The starting design is a nanobody (VHH) against Os11g0173750, a protein from the grass family (Poaceae); the sequence shown may be a single domain of it. Every structure and binding change described here comes from computer prediction, not measurement.

Target: MQSVECAGGGQISTAADVYSFGVVLLEIFIRRRPTDDMFKDGLSIAKFTEMNIPDKMLQIVDPQLVQELSLCKEDSVINDENGAQCVLSVLNIGLCCTDSAPSKRISMQEAADKLHTIRDSYLRGY

Starting nanobody: QVQLVESGGGLVQPGRSLRLSCAASGYTSRILLMAWYRQAPGKQRELVASIFPLGLTLYADSVKGRFTISRDNGKNTVYLQMNSLKPEDTAVYYCNVDFRDYWGQGTQVTVSS

Computed backbone of the complex, before any changes:
Amino acid sequence: MQSVECAGGGQISTAADVYSFGVVLLEIFIRRRPTDDMFKDGLSIAKFTEMNIPDKMLQIVDPQLVQELSLCKEDSVINDENGAQCVLSVLNIGLCCTDSAPSKRISMQEAADKLHTIRDSYLRGY
Amino acid sequence: QVQLVESGGGLVQPGRSLRLSCAASGYTSRILLMAWYRQAPGKQRELVASIFPLGLTLYADSVKGRFTISRDNGKNTVYLQMNSLKPEDTAVYYCNVDFRDYWGQGTQVTVSS
């Protein structure tokens, strides 16, 4: 139904569009609800993510995603270091999209290109 | 043309240190991830350490606490400080950028009595 080519090279995106995309990326991966008390104190999902990676990545990532990607072989122990590298890279893209300074945000095209490269690497296994 | 040039390997005794470096050139976009991998004879290439532009790092369990990855974003250069080296660290070490399936010649590290 929806084309996978929505982020074509000729598409022009605003800094606000990139920011919103970054927030969505982080929300997809992070196990926290919008009503979580921590966010009511002005803490953004971007800041929360930055404060907790890499050391606490397995604790903040959606547990279902951790399971489906086989990231953890036991509580808090990484099973697939290549997969962990990929997840951490996606989180980093989200952070680069959500910089408080709009001029420092990466472009939507750059974000999409890097996400494709991460997926390709994950499928290769290295 | 993209190029990765690793250096700093050598033959050292167990317990000694080495510092590897890798210069990346020919890239036209911002490098997000820089990483070190290693491959011992007859084994698959394995991830050793990764570093991101904000200074966040990821290490393989076998090297955690002994190896330190760092980068110079201005020079597109990544480093690996390897302390307390063990015979099990013997391998050809390769750098990689942004998950690309492109590799340099690597640099040999041999830890032996």

Residues are numbered sequentially along each chain, without an antibody numbering scheme. The nanobody sits on a mostly helical face. From CDR3, Phe99 lies between target Gln85, Cys86 and Ser89 on one side and Thr117, Ile118 and Ser121 on the other, while Asp98 forms a salt bridge with target Lys114. CDR1 meets that lysine too. CDR2 covers target Leu88 and the loop at Ile53 and Pro54, and the nanobody's Tyr37 and Ser50 hydrogen bond to target Gln85.

Each step makes substitutions in the nanobody and is compared with the parent, the best design up to that point.

## Step 1: positions 50, 52 and 100

This step changes serine 50 to histidine, phenylalanine 52 to valine and arginine 100 to glutamine. Ser50 hydrogen bonds to target Gln85, Phe52 rests against target Leu88, Ser89 and Asn92, and Arg100 only grazes target Arg124.

The result is a large predicted loss, with no reliable placement of the nanobody. Crowding at 50 or the missing ring at 52 could be responsible, but the effects cannot be separated.

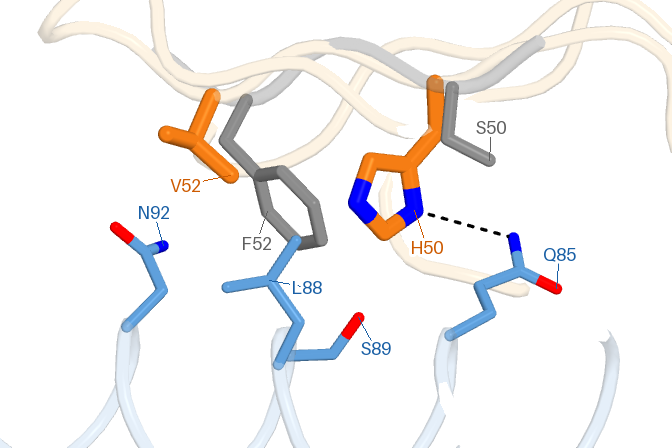
Phenylalanine 52 to valine and serine 50 to histidine near target Gln85, Leu88, Ser89 and Asn92, with old side chains gray, new ones orange and target residues blue. These views use one predicted model apiece and draw its polar contacts as dashes; only those that persist from model to model count as bonds in the text.

## Step 2: position 100

The only substitution is arginine 100 to serine, at the CDR3 residue that brushes target Arg124.

Computed binding goes up, and this becomes the parent. Ser100 makes no lasting contact, and a few contacts elsewhere disappear, including that of Leu32 with target Ile93. The contacts do not explain the gain, though removing a positive charge near a target arginine may help.

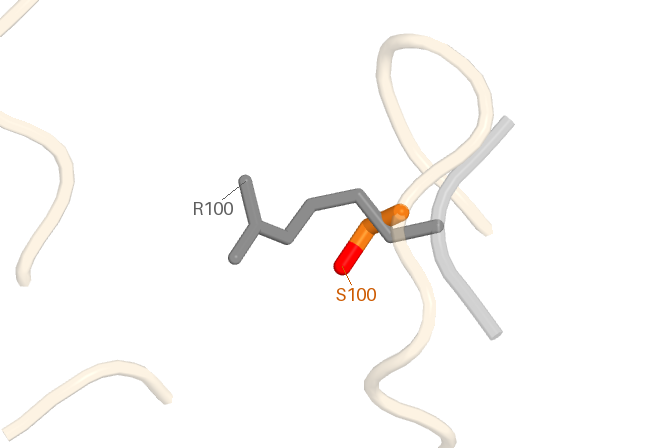
Arginine 100 to serine, with no target residue close enough to draw.

## Step 3: position 99

Changing phenylalanine 99 to tyrosine adds a hydroxyl to the ring lying against target Gln85, Cys86, Ser89, Ile118 and Ser121.

This is predicted to be strongly deleterious, and the binding mode becomes uncertain. A hydroxyl in a snug site needs room and a polar partner, which it may not find in this parent.

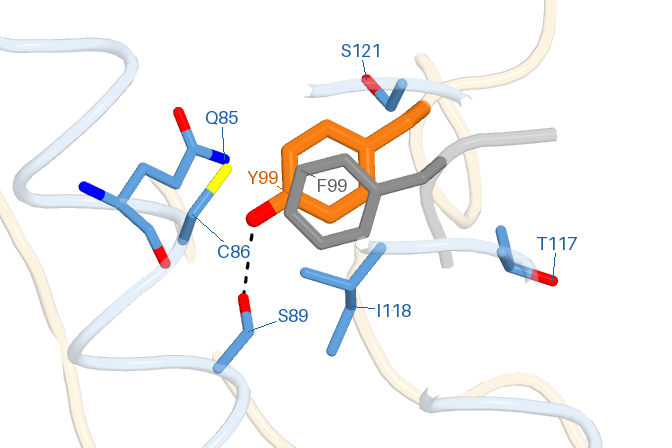
Phenylalanine 99 to tyrosine among target Gln85, Cys86, Ser89, Ile118 and Ser121.

## Step 4: positions 29, 50 and 99

Three substitutions come together: serine 29 to leucine, serine 50 to alanine and phenylalanine 99 to leucine. Ser29 lightly touches target Glu110 and Lys114, Ser50 bonds to target Gln85, and Phe99 sits between the target helices.

Computed binding falls sharply, leaving no dependable model of the complex. Alanine cannot make the serine's hydrogen bond and leucine offers less surface than a ring; either might matter.

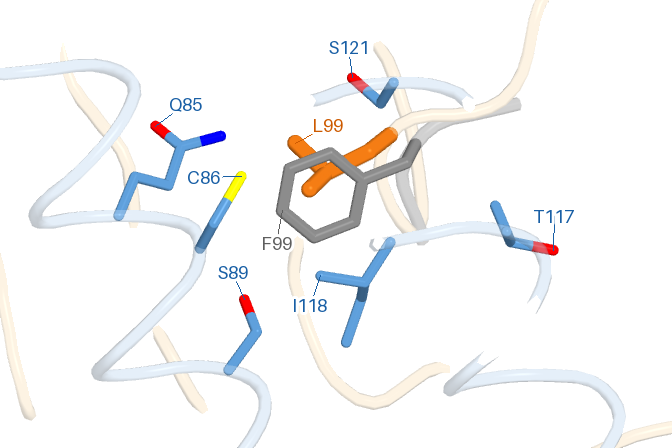
Phenylalanine 99 to leucine beside target Gln85, Cys86, Ile118 and Ser121.

## Step 5: position 32

In CDR1, the substitution is leucine 32 to histidine. The leucine leans on target Cys96 and Lys114.

The complex is predicted to be greatly destabilized, and the nanobody finds no clear position. A flat, polar ring probably suits this spot less well than a flexible hydrocarbon side chain.

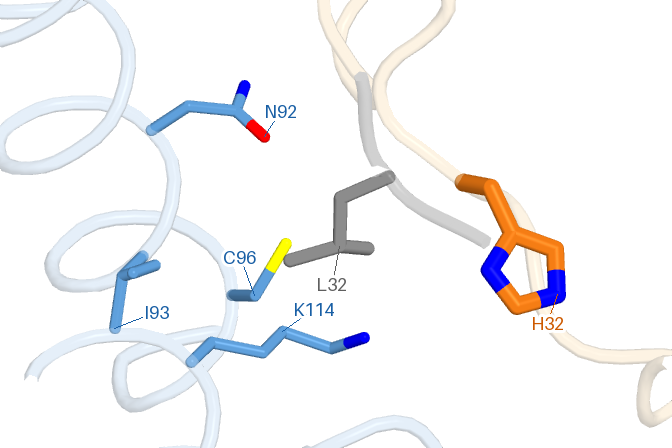
Leucine 32 to histidine, laid onto the parent's pose near target Ile93, Cys96 and Lys114.

## Step 6: positions 52, 53 and 99

This variant combines phenylalanine 52 to asparagine, proline 53 to tyrosine and phenylalanine 99 to threonine. Phe52 covers target Leu88, Ser89 and Asn92, Pro53 just reaches that asparagine, and Phe99 spans target Gln85 to Ile118.

A large predicted loss follows, without a trustworthy pose. Trading two central rings for small polar groups likely removes too much packing.

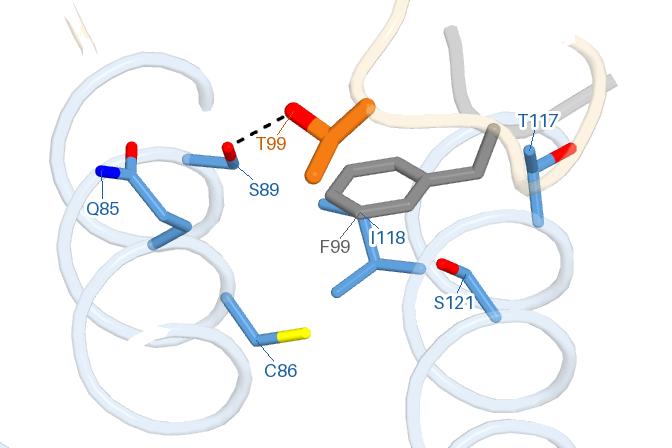
Phenylalanine 99 to threonine near target Gln85, Cys86, Ile118 and Ser121.

## Step 7: positions 30, 33 and 99

The substitutions are arginine 30 to threonine, leucine 33 to proline and phenylalanine 99 to leucine. Arg30 bonds to the backbone of target Lys104, lies against target Ile106, and bonds through its own backbone to target Glu110 and Lys114. Leu33 and Phe99 both touch target Gln85.

Computed binding goes far down, and the arrangement is unresolved. Proline may distort CDR1, and the ring at 99 is again missing.

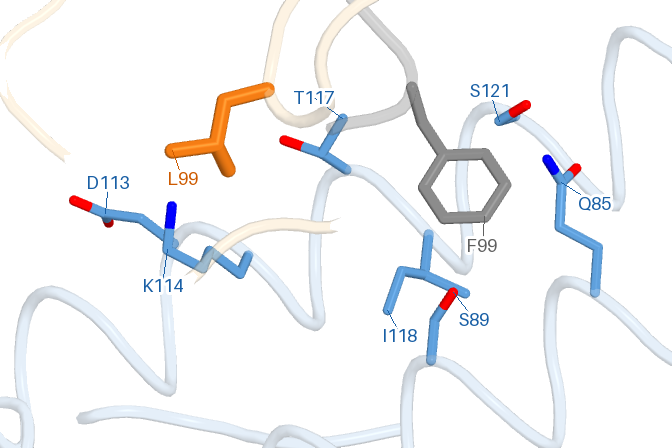
Phenylalanine 99 to leucine, laid onto the parent's pose near target Gln85, Ser89, Ile118 and Ser121.

## Step 8: position 29

Changing serine 29 to glutamate puts a charge on a residue that skims target Glu110 and Lys114.

The substitution is predicted to be neutral and is not kept. Glu29 contacts target Glu110 and forms a salt bridge with Lys114, but also approaches the target's Asp113. Attraction and repulsion may cancel.

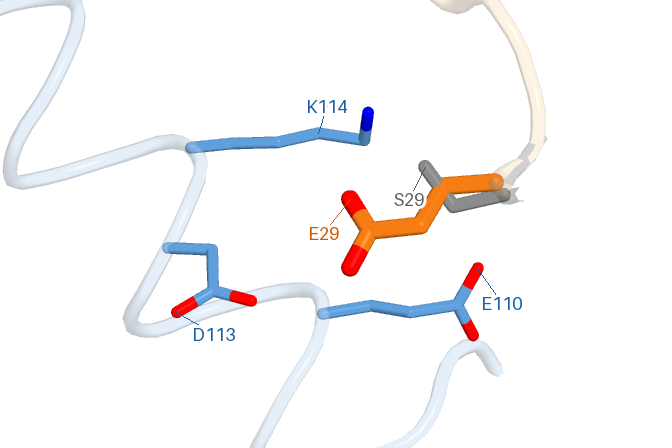
Serine 29 to glutamate beside target Glu110, Asp113 and Lys114.

## Step 9: position 30

Here the change is arginine 30 to isoleucine, replacing the residue that contacts target Lys104, Ile106, Glu110 and Lys114.

Computed binding goes down. Ile30 retains only the backbone hydrogen bond to target Lys114. This parent appears to benefit from arginine's long reach toward the target's Lys104 loop.

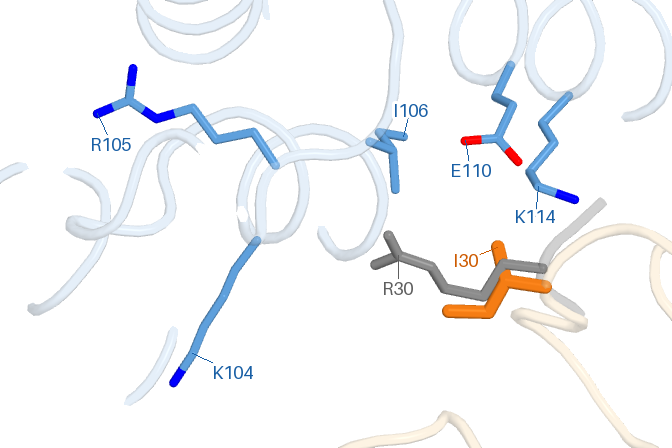
Arginine 30 to isoleucine near target Lys104, Ile106, Glu110 and Lys114.

## Step 10: positions 54, 56 and 99

This step makes leucine 54 to asparagine, leucine 56 to isoleucine and phenylalanine 99 to tyrosine. Leu54 has no regular partner, Leu56 touches target Ile53 and Pro54, and Phe99 occupies its site between the helices.

Together they give a predicted gain and form the new parent. Asn54 hydrogen bonds to target Asn92, Ile56 keeps the loop contacts, and Tyr99 bonds to target Gln85 and the backbone of Cys86. Leu32 also regains target Ile93. Since the same tyrosine alone gives a large predicted loss in step 3, its effect depends on the CDR2 changes, which perhaps seat the nanobody so that the hydroxyl finds partners.

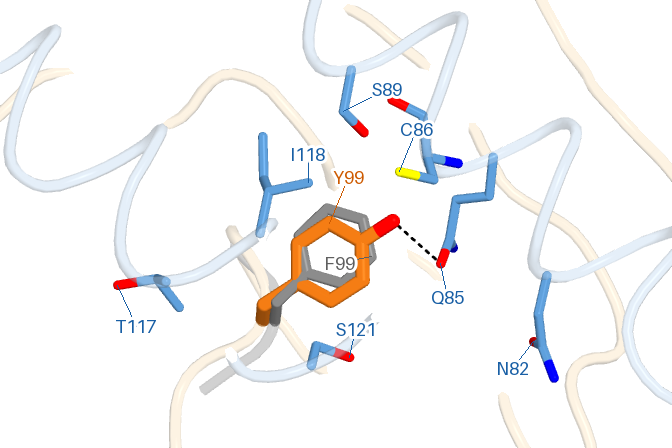
Phenylalanine 99 to tyrosine among target Asn82, Gln85, Cys86, Ile118 and Ser121.

## Step 11: positions 32, 56 and 99

The variant carries leucine 32 to valine, isoleucine 56 to leucine and tyrosine 99 to leucine. Leu32 touches target Ile93, Cys96 and Lys114, Ile56 meets target Ile53 and Pro54, and Tyr99 bonds to target Gln85 and Cys86.

The set is predicted to be highly deleterious. Val32 reaches only target Lys114, and Leu99 keeps some packing but loses both tyrosine hydrogen bonds. Leu56 adds a contact with target Leu88, so the shortened side chains at 32 and 99 are the likelier causes.

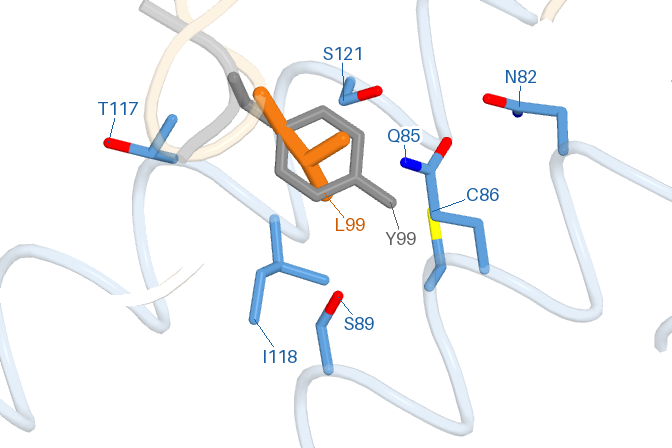
Tyrosine 99 to leucine near target Gln85, Cys86, Ile118 and Ser121.

## Step 12: position 30

The substitution arginine 30 to isoleucine returns in the current parent, where Arg30 still contacts target Lys104, Ile106, Glu110 and Lys114.

Computed binding is essentially unchanged, and arginine stays. As in step 9, only the backbone bond to target Lys114 survives, so these contacts do not explain the different outcome. The interface gained in step 10 may depend less on this edge.

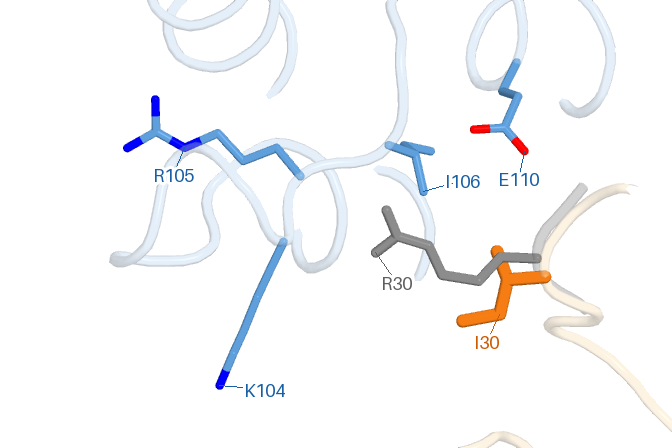
Arginine 30 to isoleucine near target Lys104, Arg105, Ile106 and Glu110.

## Step 13: positions 30, 33 and 99

This step joins arginine 30 to glycine, leucine 33 to lysine and tyrosine 99 to phenylalanine. Arg30 reaches the target's Lys104 loop, Leu33 rests on target Gln85, and Tyr99 bonds to that glutamine and to target Cys86.

The predicted loss is large. Gly30 keeps the backbone bond to target Lys114 and Lys33 still touches target Gln85, but Leu32 leaves target Cys96. Phe99 packs broadly without the hydroxyl's bonds. Those missing bonds, a looser CDR1 or a partly buried lysine could each contribute.

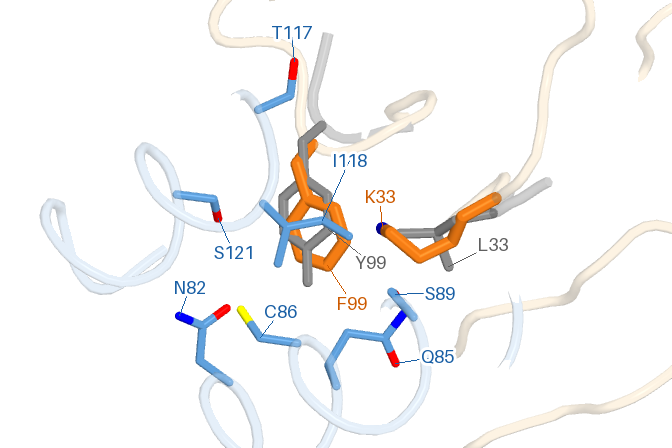
Tyrosine 99 to phenylalanine and leucine 33 to lysine near target Asn82, Gln85, Cys86 and Ser89.

## Step 14: positions 52, 56 and 58

All three substitutions lie in CDR2: phenylalanine 52 to tyrosine, isoleucine 56 to threonine and leucine 58 to tyrosine. Phe52 covers target Leu88, Ser89 and Asn92, Ile56 touches target Ile53 and Pro54, and Leu58 meets target Ala84, Gln85 and Leu88.

They are predicted to destabilize the complex severely. Tyr52 bonds to target Ser89 but leaves Leu88, Thr56 trades target Pro54 for Leu88, and Tyr58 bonds to target Glu81. The nanobody's Leu32, Leu33 and Leu47 each lose a contact. The new hydrogen bonds apparently do not repay the disturbed packing.

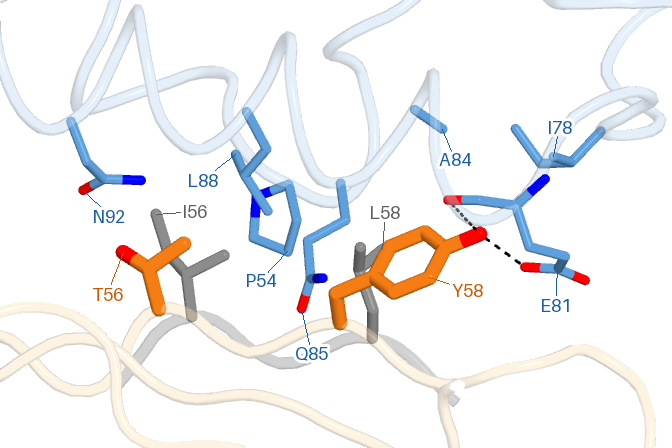
Leucine 58 to tyrosine and isoleucine 56 to threonine near target Pro54, Glu81, Ala84, Gln85 and Leu88.

## Step 15: positions 30, 58 and 98

The changes are arginine 30 to tyrosine, leucine 58 to tryptophan and aspartate 98 to glutamate. Arg30 extends to target Lys104 and Ile106, Leu58 lies on target Ala84, Gln85 and Leu88, and Asp98 pairs with target Lys114.

Computed binding drops steeply. Glu98 preserves the salt bridge, but Tyr30 contacts only target Lys114, and Trp58 exchanges target Ala84 and Gln85 for Glu81. Leu32 loses target Cys96, and Tyr99's bond moves to the backbone of target Gln85. The added bulk may shift the whole interface.

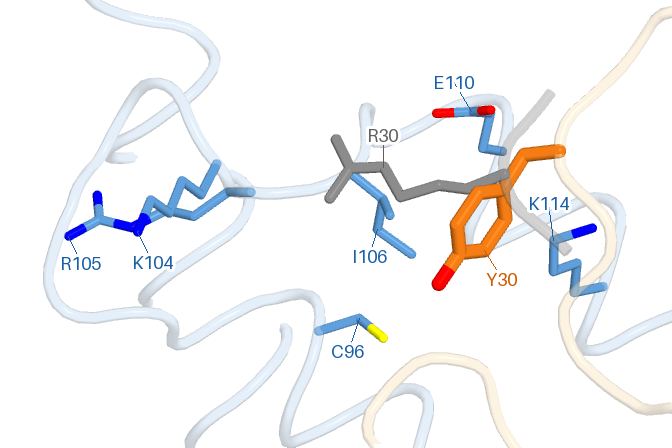
Arginine 30 to tyrosine near target Lys104, Ile106, Glu110 and Lys114.

## Step 16: positions 32, 52 and 56

This variant has leucine 32 to glycine, phenylalanine 52 to serine and isoleucine 56 to threonine. The old residues cover, respectively, target Ile93, Cys96 and Lys114; Leu88, Ser89 and Asn92; and Ile53 and Pro54.

A major predicted loss results, with no convincing docked structure. Shrinking three hydrophobic contacts at once probably leaves too little to anchor the nanobody.

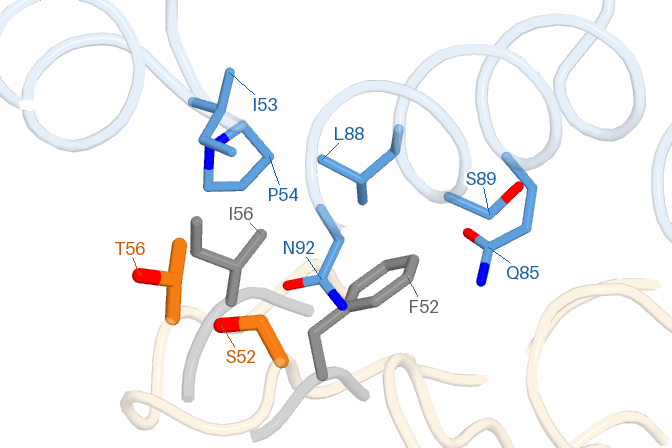
Isoleucine 56 to threonine and phenylalanine 52 to serine near target Ile53, Pro54, Leu88, Ser89 and Asn92.

## Step 17: positions 33, 53 and 59

The step introduces leucine 33 to glycine, proline 53 to leucine and tyrosine 59 to glycine. Leu33 touches target Gln85, while Pro53 and Tyr59 make only glancing contact with target Asn92 and Glu81, respectively.

The combination is predicted to be beneficial and becomes the parent. None of the new residues holds a consistent contact. Instead, Tyr37 and Tyr99 give up their earlier hydrogen bonds and both bond to target Asn82, while Leu32 gains target Ile106. Extra room or backbone freedom may let the nanobody settle differently, though no single substitution can be credited.

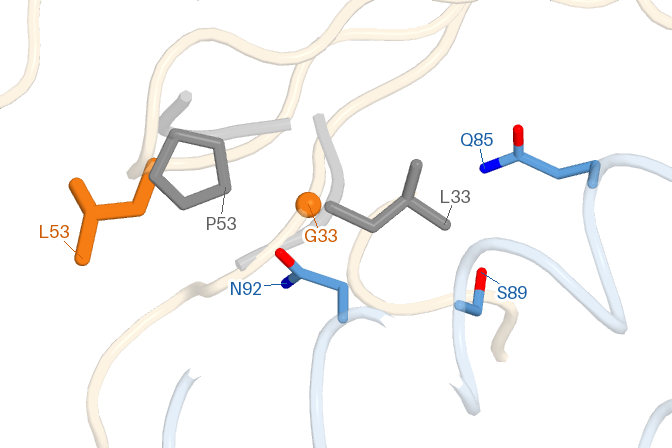
Leucine 33 to glycine and proline 53 to leucine near target Gln85, Ser89 and Asn92.

## Step 18: positions 30, 52 and 98

The substitutions are arginine 30 to tyrosine, phenylalanine 52 to glutamine and aspartate 98 to glutamate. Arg30 now makes just its backbone bond to target Lys114, Asp98 pairs with the same lysine, and Phe52 covers target Leu88, Ser89 and Asn92.

Computed binding plunges, and the pose is uncertain. Losing the ring at 52 is a plausible cause, but the other two substitutions also share in the large predicted loss of step 15.

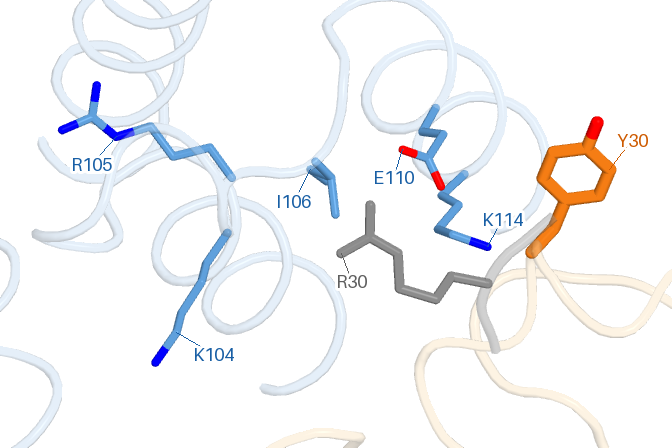
Arginine 30 to tyrosine, laid onto the parent's pose near target Lys104, Ile106, Glu110 and Lys114.

## Step 19: positions 56, 58 and 101

This step combines isoleucine 56 to threonine, leucine 58 to phenylalanine and aspartate 101 to alanine. Ile56 touches target Ile53, Pro54 and Leu88, Leu58 meets target Ala84, Gln85 and Leu88, and Asp101 contacts target Ser121 and forms a salt bridge with Arg124.

The net effect is predicted to be neutral, so the parent stays. Phe58 spreads across target Pro54, Ile78, Glu81, Ala84 and Leu88. Thr56 keeps only target Pro54, Ala101 loses the salt bridge, and Asn54 loses its bond to target Asn92. Wider packing at 58 may offset these losses.

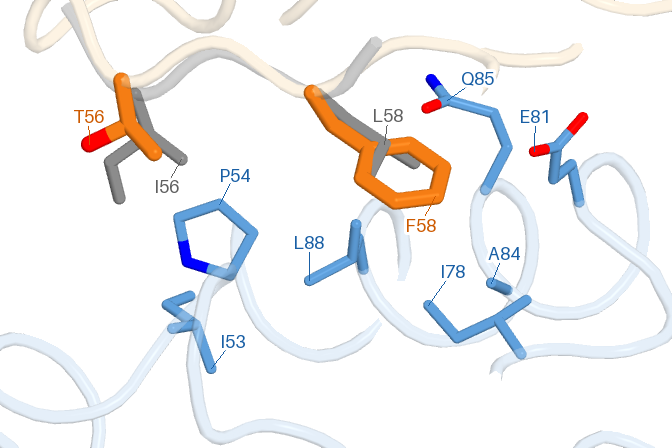
Leucine 58 to phenylalanine and isoleucine 56 to threonine near target Ile53, Pro54, Ile78, Ala84 and Leu88.

## The resulting design and what the target favors

The best design is the one from step 17. It carries Ser100 from step 2; Asn54, Ile56 and Tyr99 from step 10; and Gly33, Leu53 and Gly59 from step 17. Its interface is modelled with confidence and shows a large predicted gain over the start.

Final nanobody: QVQLVESGGGLVQPGRSLRLSCAASGYTSRILGMAWYRQAPGKQRELVASIFLNGITLGADSVKGRFTISRDNGKNTVYLQMNSLKPEDTAVYYCNVDYSDYWGQGTQVTVSS

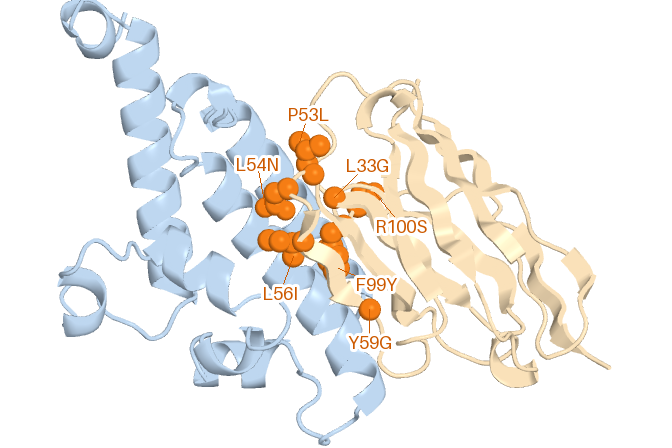
The whole final complex, with the target pale blue, the nanobody pale orange and side chains that differ from the start as orange spheres.

The predictions favor an aromatic ring at nanobody position 99, between target Gln85, Cys86, Ile118 and Ser121. Tyrosine is favored in company with Asn54 and Ile56, and finally bonds to target Asn82 alongside Tyr37. They also favor Phe52 over target Leu88, Ser89 and Asn92, and Leu32 against target Cys96, Ile106 and Lys114. Every variant replacing either shows a large predicted loss, although only position 32 is changed alone. Hydrophobic side chains at 56 and 58 extend the packing over target Ile53, Pro54, Ala84 and Leu88.

Around this core, the favored design places Ser50 at target Gln85, Asn54 at target Asn92, and aspartates 98 and 101 at target Lys114 and Arg124. Position 100 does better with serine than arginine, and the need for arginine at 30 varies with the parent.

The predictions argue against smaller or more polar residues at 32 and 52, non-aromatic residues at 99, and the tested combinations with tyrosine or tryptophan at 58. An added hydrogen bond or salt bridge does not guarantee a predicted gain here, particularly when it disturbs packing or brings like charges together.